Mutating a minibinder against a Noviherbaspirillum translational machinery protein

The starting design was a 91-residue helical minibinder that laid its third and fourth helices against a translational machinery protein from Noviherbaspirillum. All structures and effects on binding here came from computer prediction, and none was measured.

Target: MPSNQVVVWIDYDQACVSRFDSARVKTETIKTYAPAAGASKTVRSIIAPDTARYFDDIARSISDADGILIVGPGFERLELLVHLRKGYPDVADRILALETVDDPSEEAMVPWAKKHFSDSPLPA

Starting binder: SELKKLLKLLRRFIDKFDDLSKKEFKSLIKRLRKIAASGPFSKDFEEVIDKLSDKVKGMDPDDYTEDDLEEIIVLFEMFAVFLEVLIKKEQ

Here is the predicted structure of the unmutated complex.
Amino acid sequence: MPSNQVVVWIDYDQACVSRFDSARVKTETIKTYAPAAGASKTVRSIIAPDTARYFDDIARSISDADGILIVGPGFERLELLVHLRKGYPDVADRILALETVDDPSEEAMVPWAKKHFSDSPLPA
Amino acid sequence: SELKKLLKLLRRFIDKFDDLSKKEFKSLIKRLRKIAASGPFSKDFEEVIDKLSDKVKGMDPDDYTEDDLEEIIVLFEMFAVFLEVLIKKEQ
Repeated sequence: MPSNQVVVWIDYDQACVSRFDSARVKTETIKTYAPAAGASKTVRSIIAPDTARYFDDIARSISDADGILIVGPGFERLELLVHLRKGYPDVADRILALETVDDPSEEAMVPWAKKHFSDSPLPA
Repeated sequence: SELKKLLKLLRRFIDKFDDLSKKEFKSLIKRLRKIAASGPFSKDFEEVIDKLSDKVKGMDPDDYTEDDLEEIIVLFEMFAVFLEVLIKKEQ
């Protein structure tokens, strides 16, 4: 049975959900429903109508994870956590930490995954 | 732990927003600043605390709009869920 340890990197535009299984990492990208830049607005919204839908997609993607790390550069980490606490409390209970990470790459996630998912199958 | 005491106080504030005195509100903000300075979210917490301080300082709570109150409550809920994560890390 593969490991269900997940790192979610989230910002305004997208979430990169990386699943860690031994030495392999599989990453899925979930896009926000916000209008594209240049639509017609000063795009800044703490609670956009589409934000809950975006967070629901993320919640469903990680619903079977045994351990979850939420990372990213901004407030979306906290907003996602509030959303999960209200609508997906069993998922929220499996969140181990929130960290500030500017780089969405898989390579940037590995050290954080090693730090927080201490049952890694590979020795250092 | 100190974090558990702060979380309990914060949840009481959220539940009974109108019951807290201005002195109690300022004491809560001071405690939140200390946590924000020590954690991985210190910049995020400082920004939220600055917004809360601006709402409290120079404004009578009777002058808050419903939107002001909702923003304050959402900001306190963000603190609460962050504290819950920190408390779990200590276990």

On the binder's third helix, D44 formed a salt bridge with target R77, while E47 and V48 rested on target F75. On the fourth, M78, V81 and F82 covered a largely greasy patch around target L78, L81 and V82, and V85 reached target A97 and L98. Binder E84 paired with target R85, and binder K88 held target D93 by a salt bridge and a backbone hydrogen bond. Each step mutated the running best and was compared with it.

The first step changed V to A at position 48 and K to L at position 89, and predicted affinity fell. Binder V48 had leaned on target F75, and K89 had only grazed target L96, E99 and H116. The variant could not be placed reliably on the target. Alanine may have left the F75 ring poorly covered, but either mutation could have been responsible.

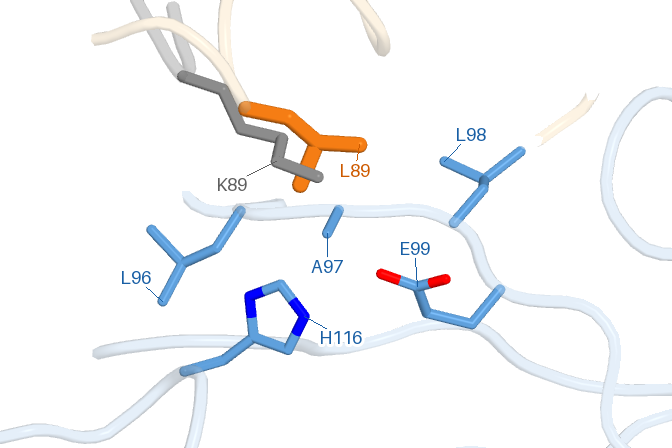
K to L at position 89, laid onto the earlier pose near target L96, E99 and H116, with the old side chain gray, the new one orange and target residues blue. Here and below, any dashes link polar atoms that lie close in one sampled model; some don't hold up in repeat predictions, and the text doesn't count them.

With F to L at position 41, the modelled interaction was essentially undisturbed. This binder loop residue had made no stable contact, and leucine now reached target L98. Binder V85 meanwhile let go of target A97 and L98, so one hydrophobic contact seemingly just replaced others. The mutation was not kept.

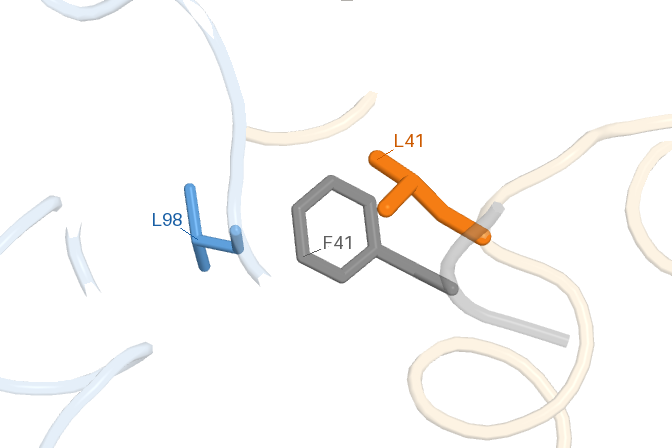
F to L at position 41 beside target L98, with the old binder laid onto the new pose.

The model said that E to S at position 84 weakened the interface. The salt bridge from the binder's fourth helix to target R85 was no longer possible, and no dependable pose emerged. Serine is both shorter and uncharged, so reach or charge could have mattered.

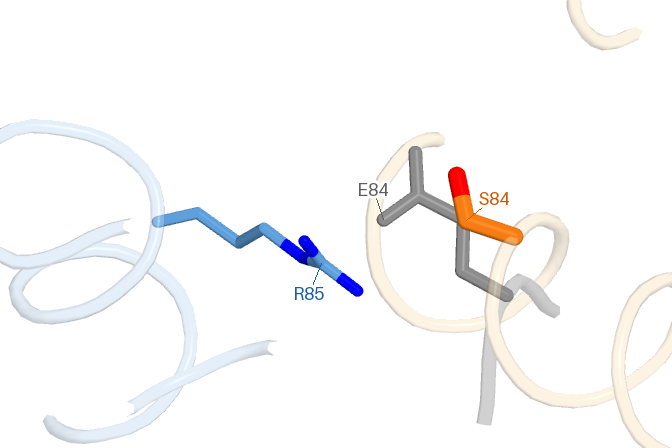
E to S at position 84, shown with target R85.

For E to Q at position 84, the predicted consequence for complex formation was a loss, again without a reliable pose. Glutamine has about the reach of glutamate and can still hydrogen bond, but it is neutral. Together with the serine result, that suggested the negative charge facing target R85 was what counted.

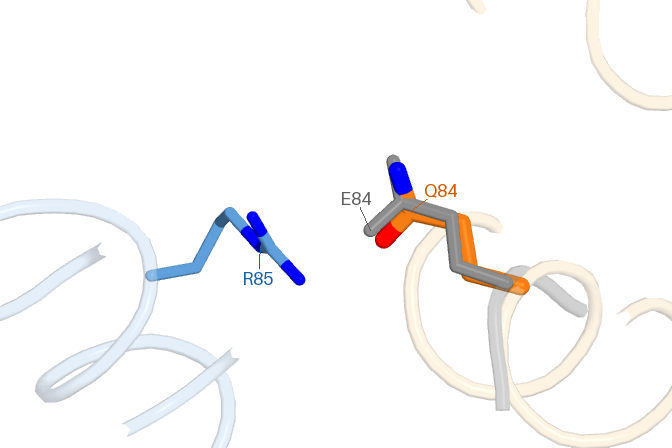
E to Q at position 84, laid onto the earlier pose by target R85.

For the variant with P to H at position 40, the computed strength of binding persisted. Neither side chain in this binder loop made lasting contact with the target, which probably explained the indifference. Proline stayed.

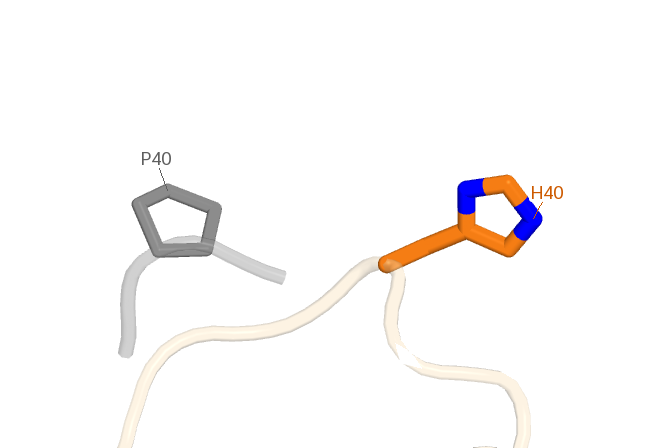
P to H at position 40, with the old binder laid onto the new pose and no target residue close enough to draw.

On a quick pass, D to E at position 44 seemed binding-neutral in the model. The longer acid kept the salt bridge to target R77, although binder F82 came off target L78 and binder V85 came off target A97 and L98. Either acid apparently served here, and the starting design remained the running best.

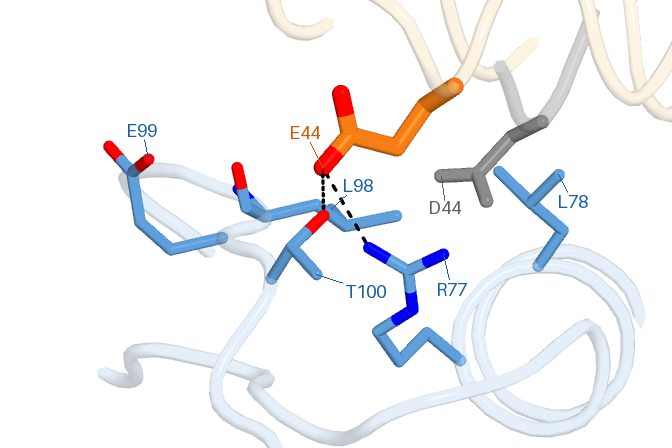
D to E at position 44 near target R77 and L78, with the old binder laid onto the new pose.

It was through V to Y at position 74 that the binder was next modified, and its predicted affinity rose. Valine, on the fourth helix, had made no consistent contact, whereas tyrosine packed against target V43, E79 and V82. The large ring presumably bridged a gap that valine could not, extending the buried surface toward a target loop. This became the running best.

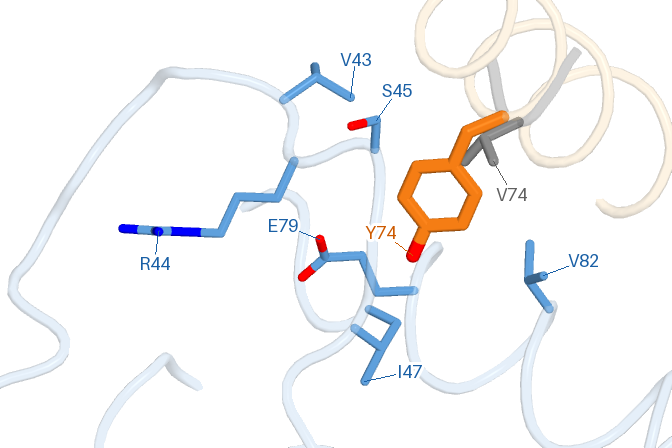
V to Y at position 74 among target V43, I47, E79 and V82.

Due to K to M at position 26 and V to Q at position 48, the modelled interaction was undermined. Position 26, on the binder's second helix, stayed clear of the target. Q48 kept the contact with target F75, packed on target V43 and hydrogen bonded to its backbone. Binder D44 and F45 also reached target F75, but Y74 lost target V82. Burying a polar amide or displacing the tyrosine may have outweighed the additions, though the two mutations were not separated.

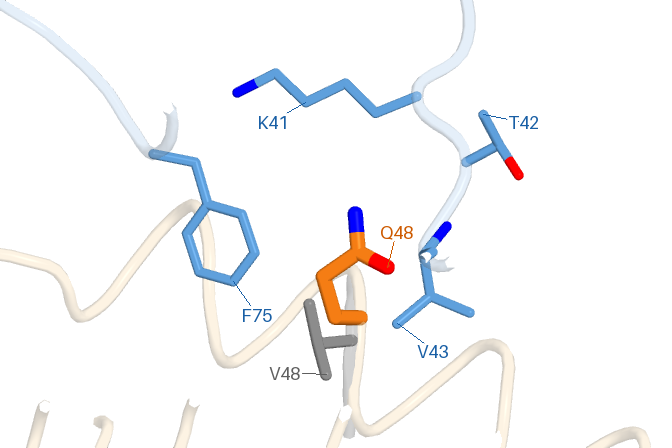
V to Q at position 48 near target V43 and F75, with the old binder laid onto the new pose.

According to the model, L to F at position 75 with E to S at position 77 weakened the interface. On the binder's fourth helix, position 75 had no firm target contact before or after, and position 77 only brushed target V82 in both forms. The contacts did not explain this result.

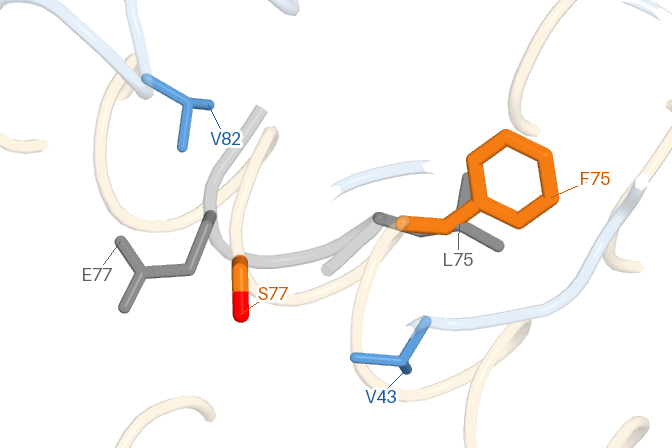
L to F at position 75 and E to S at position 77, with target V43 and V82.

The predicted consequence of E to M at position 46 plus K to R at position 88 was a gain, and both were carried forward. Position 46, on the binder's third helix, did not engage the target in either form. K88 had hydrogen bonded to the backbone of target D93, while R88 bonded to the backbone of A92, D93 and I95 and packed on D93. Arginine's broad, donor-rich tip suits a loop with exposed carbonyls, making it the likelier contributor, although it was never tested alone.

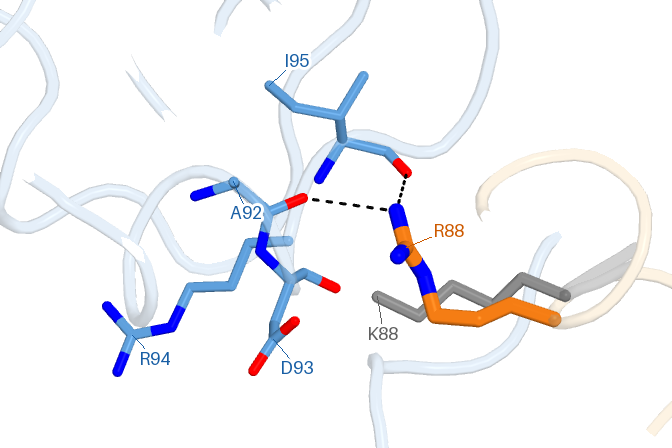
K to R at position 88 beside target A92, D93, R94 and I95.

With E to A at position 70, the expected strength of binding held. The glutamate, on the binder's fourth helix, had no regular partner, and alanine merely skimmed target R44. The position seemed too peripheral to matter, and the mutation was dropped.

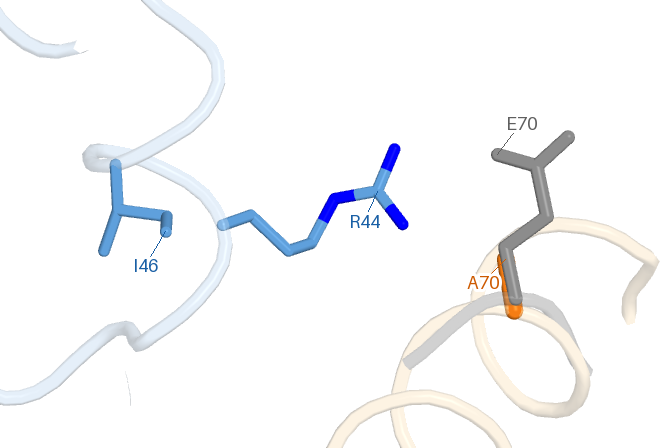
E to A at position 70 near target R44 and I46.

At first look, A to V at position 80 with F to L at position 82 seemed to help predicted binding. Binder position 80 remained out of contact. F82 had by now been only grazing target L78, L81 and L98, whereas L82 packed properly on L78 and L81. The pose shifted, bringing binder D44 onto target L78 and binder K51 and M78 onto target F75, while binder V81 left target V82. The smaller leucine may have let the helices settle more snugly, though V80 could also have contributed. The pair became the running best.

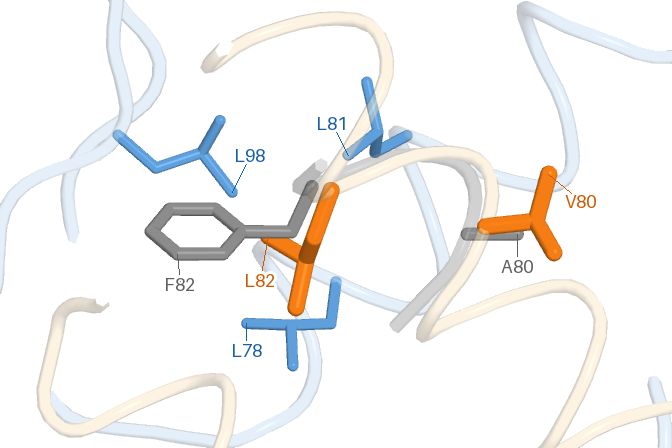
F to L at position 82 and A to V at position 80, with target L78, L81 and L98.

The binder was then modified through L to F at position 75 and V to I at position 85, and its predicted affinity fell sharply. The new phenylalanine packed on the target's F75, which leucine had hardly reached, and I85 touched target L81 as valine had. Binder F41 gained target A97 and L98, and binder V81 regained target V82, but binder L82 lost target L81. The added bulk perhaps disturbed the fit, though the contacts poorly explained so large a drop.

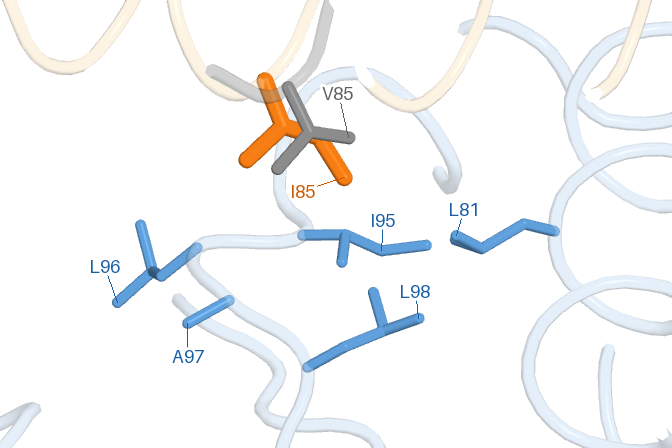
V to I at position 85 near target L81, A97 and L98.

Owing to K to P at position 51 and K to Y at position 89, the computed interaction was badly undermined. Proline gave up the lysine's contact with target F75, and Y89 only brushed target L96, losing a faint touch on H116. Binder E47 traded target F75 for a salt bridge with target R77, Y74 lost target I47, and F41 picked up target A97. Proline lacks the backbone NH that a helix relies on, so a distorted third helix was a plausible, unproven cause.

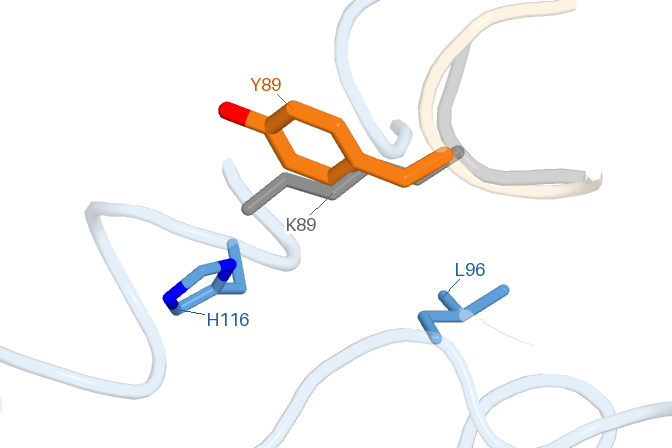
K to Y at position 89 near target L96 and H116.

The model said D to P at position 44 with E to P at position 77 greatly weakened the interface. Binder D44 had paired with target R77 and packed on target L78, and binder E77 had by this stage formed a salt bridge with target K86. No credible pose remained. Both acids were gone and each binding helix had received a proline, so lost charge could not be told apart from backbone damage.

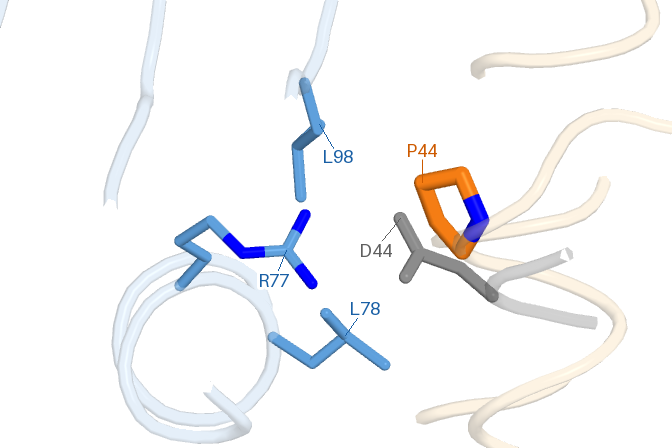
D to P at position 44, laid onto the earlier pose near target R77 and L78.

For Y to N at position 74 with M to L at position 78, the modelled consequence was a large loss. Binder Y74 had been covering target I46, I47 and V82, and asparagine offered only a hydrogen bond to target K86. The new leucine kept methionine's contacts with target F75, L78 and V82 but missed E79. Binder V48 gained target F75, while binder L82 and V85 left target L81 and R88 lost the backbone of target A92. Removing the ring probably hurt, given its earlier solo effect, though the branched leucine may have shared the blame.

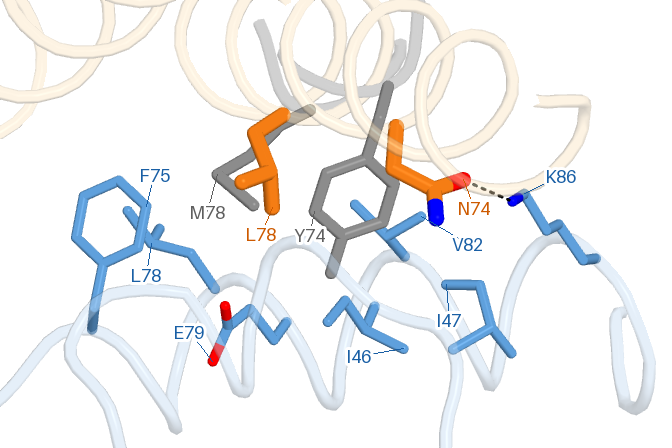
Y to N at position 74 and M to L at position 78 among target I46, I47, F75, L78, V82 and K86.

When E to A at position 70 was tried on the current running best, the predicted strength of binding persisted. Both side chains only skimmed target I46, again suggesting a position on the rim. Glutamate was retained.

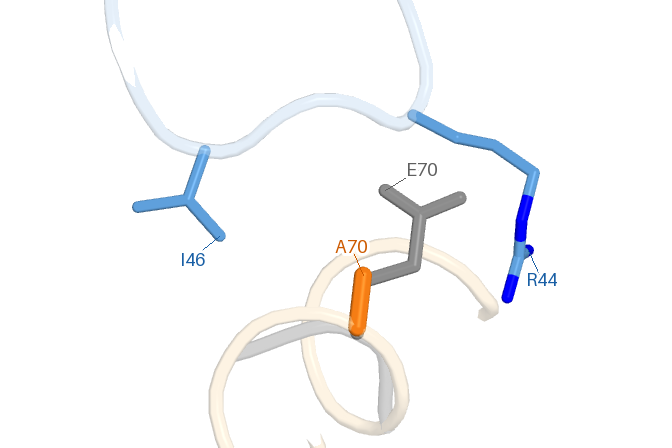
E to A at position 70 beside target R44 and I46.

A quick pass on K to H at position 51 with E to M at position 77 suggested that predicted binding was hurt considerably. Binder H51 still lay on target F75, but M77 exchanged the salt bridge to target K86 for packing on target V82. Binder Y74 added target V43 and E79, and binder V81 added target V82. However, binder D44 left target L78, and binder L82 and V85 left target L81. The lost charge pair and looser central packing may have explained the drop, with neither mutation isolated.

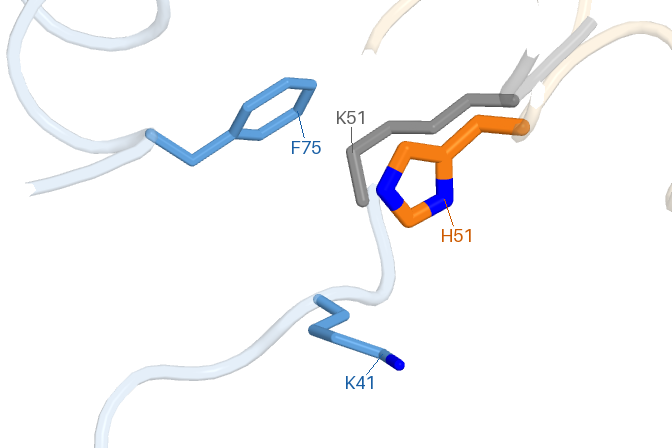
K to H at position 51 near target K41 and F75.

The best design overall was the one from the twelfth step, with a confidently modelled interface and far better predicted binding than the start. It carried E to M at position 46, V to Y at 74, A to V at 80, F to L at 82 and K to R at 88.

Final binder: SELKKLLKLLRRFIDKFDDLSKKEFKSLIKRLRKIAASGPFSKDFMEVIDKLSDKVKGMDPDDYTEDDLEEIIYLFEMFVVLLEVLIRKEQ

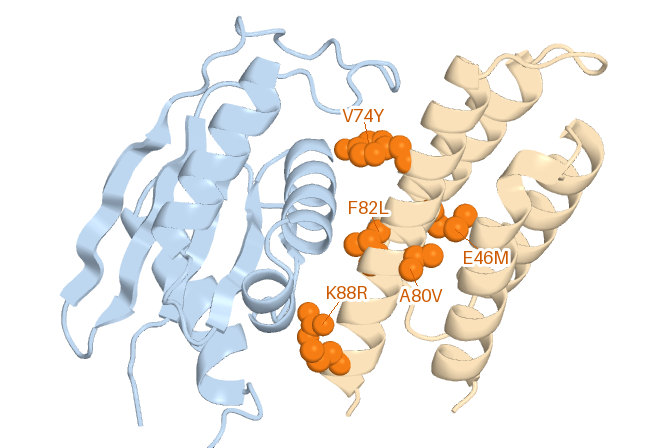
The whole final complex, with the target pale blue, the binder pale orange and side chains that differ from the start as orange spheres.

For this target, the predictions favored a hydrophobic center ringed by matched charges. Binder M78, V81, L82 and V85 covered the target helix bearing L78, L81 and V82, while binder E47 and K51 lay against target F75. The best isolated evidence was for a large aromatic, tyrosine, at binder position 74, reaching target V82 and the loop around I46 and I47, and for glutamate at position 84, facing target R85. The favored design also had an acid at position 44 for target R77, glutamate at 77 for target K86, and arginine at 88 for the backbone around target D93.

The predictions argued against neutralizing binder position 84. Less certainly, since these mutations came in pairs, they disfavored prolines in the binding helices, a small polar residue at 74, phenylalanine at 75, and replacing V48, K51, E77 or K89. The substitutions tried at binder positions 40, 41 and 70 made little predicted difference.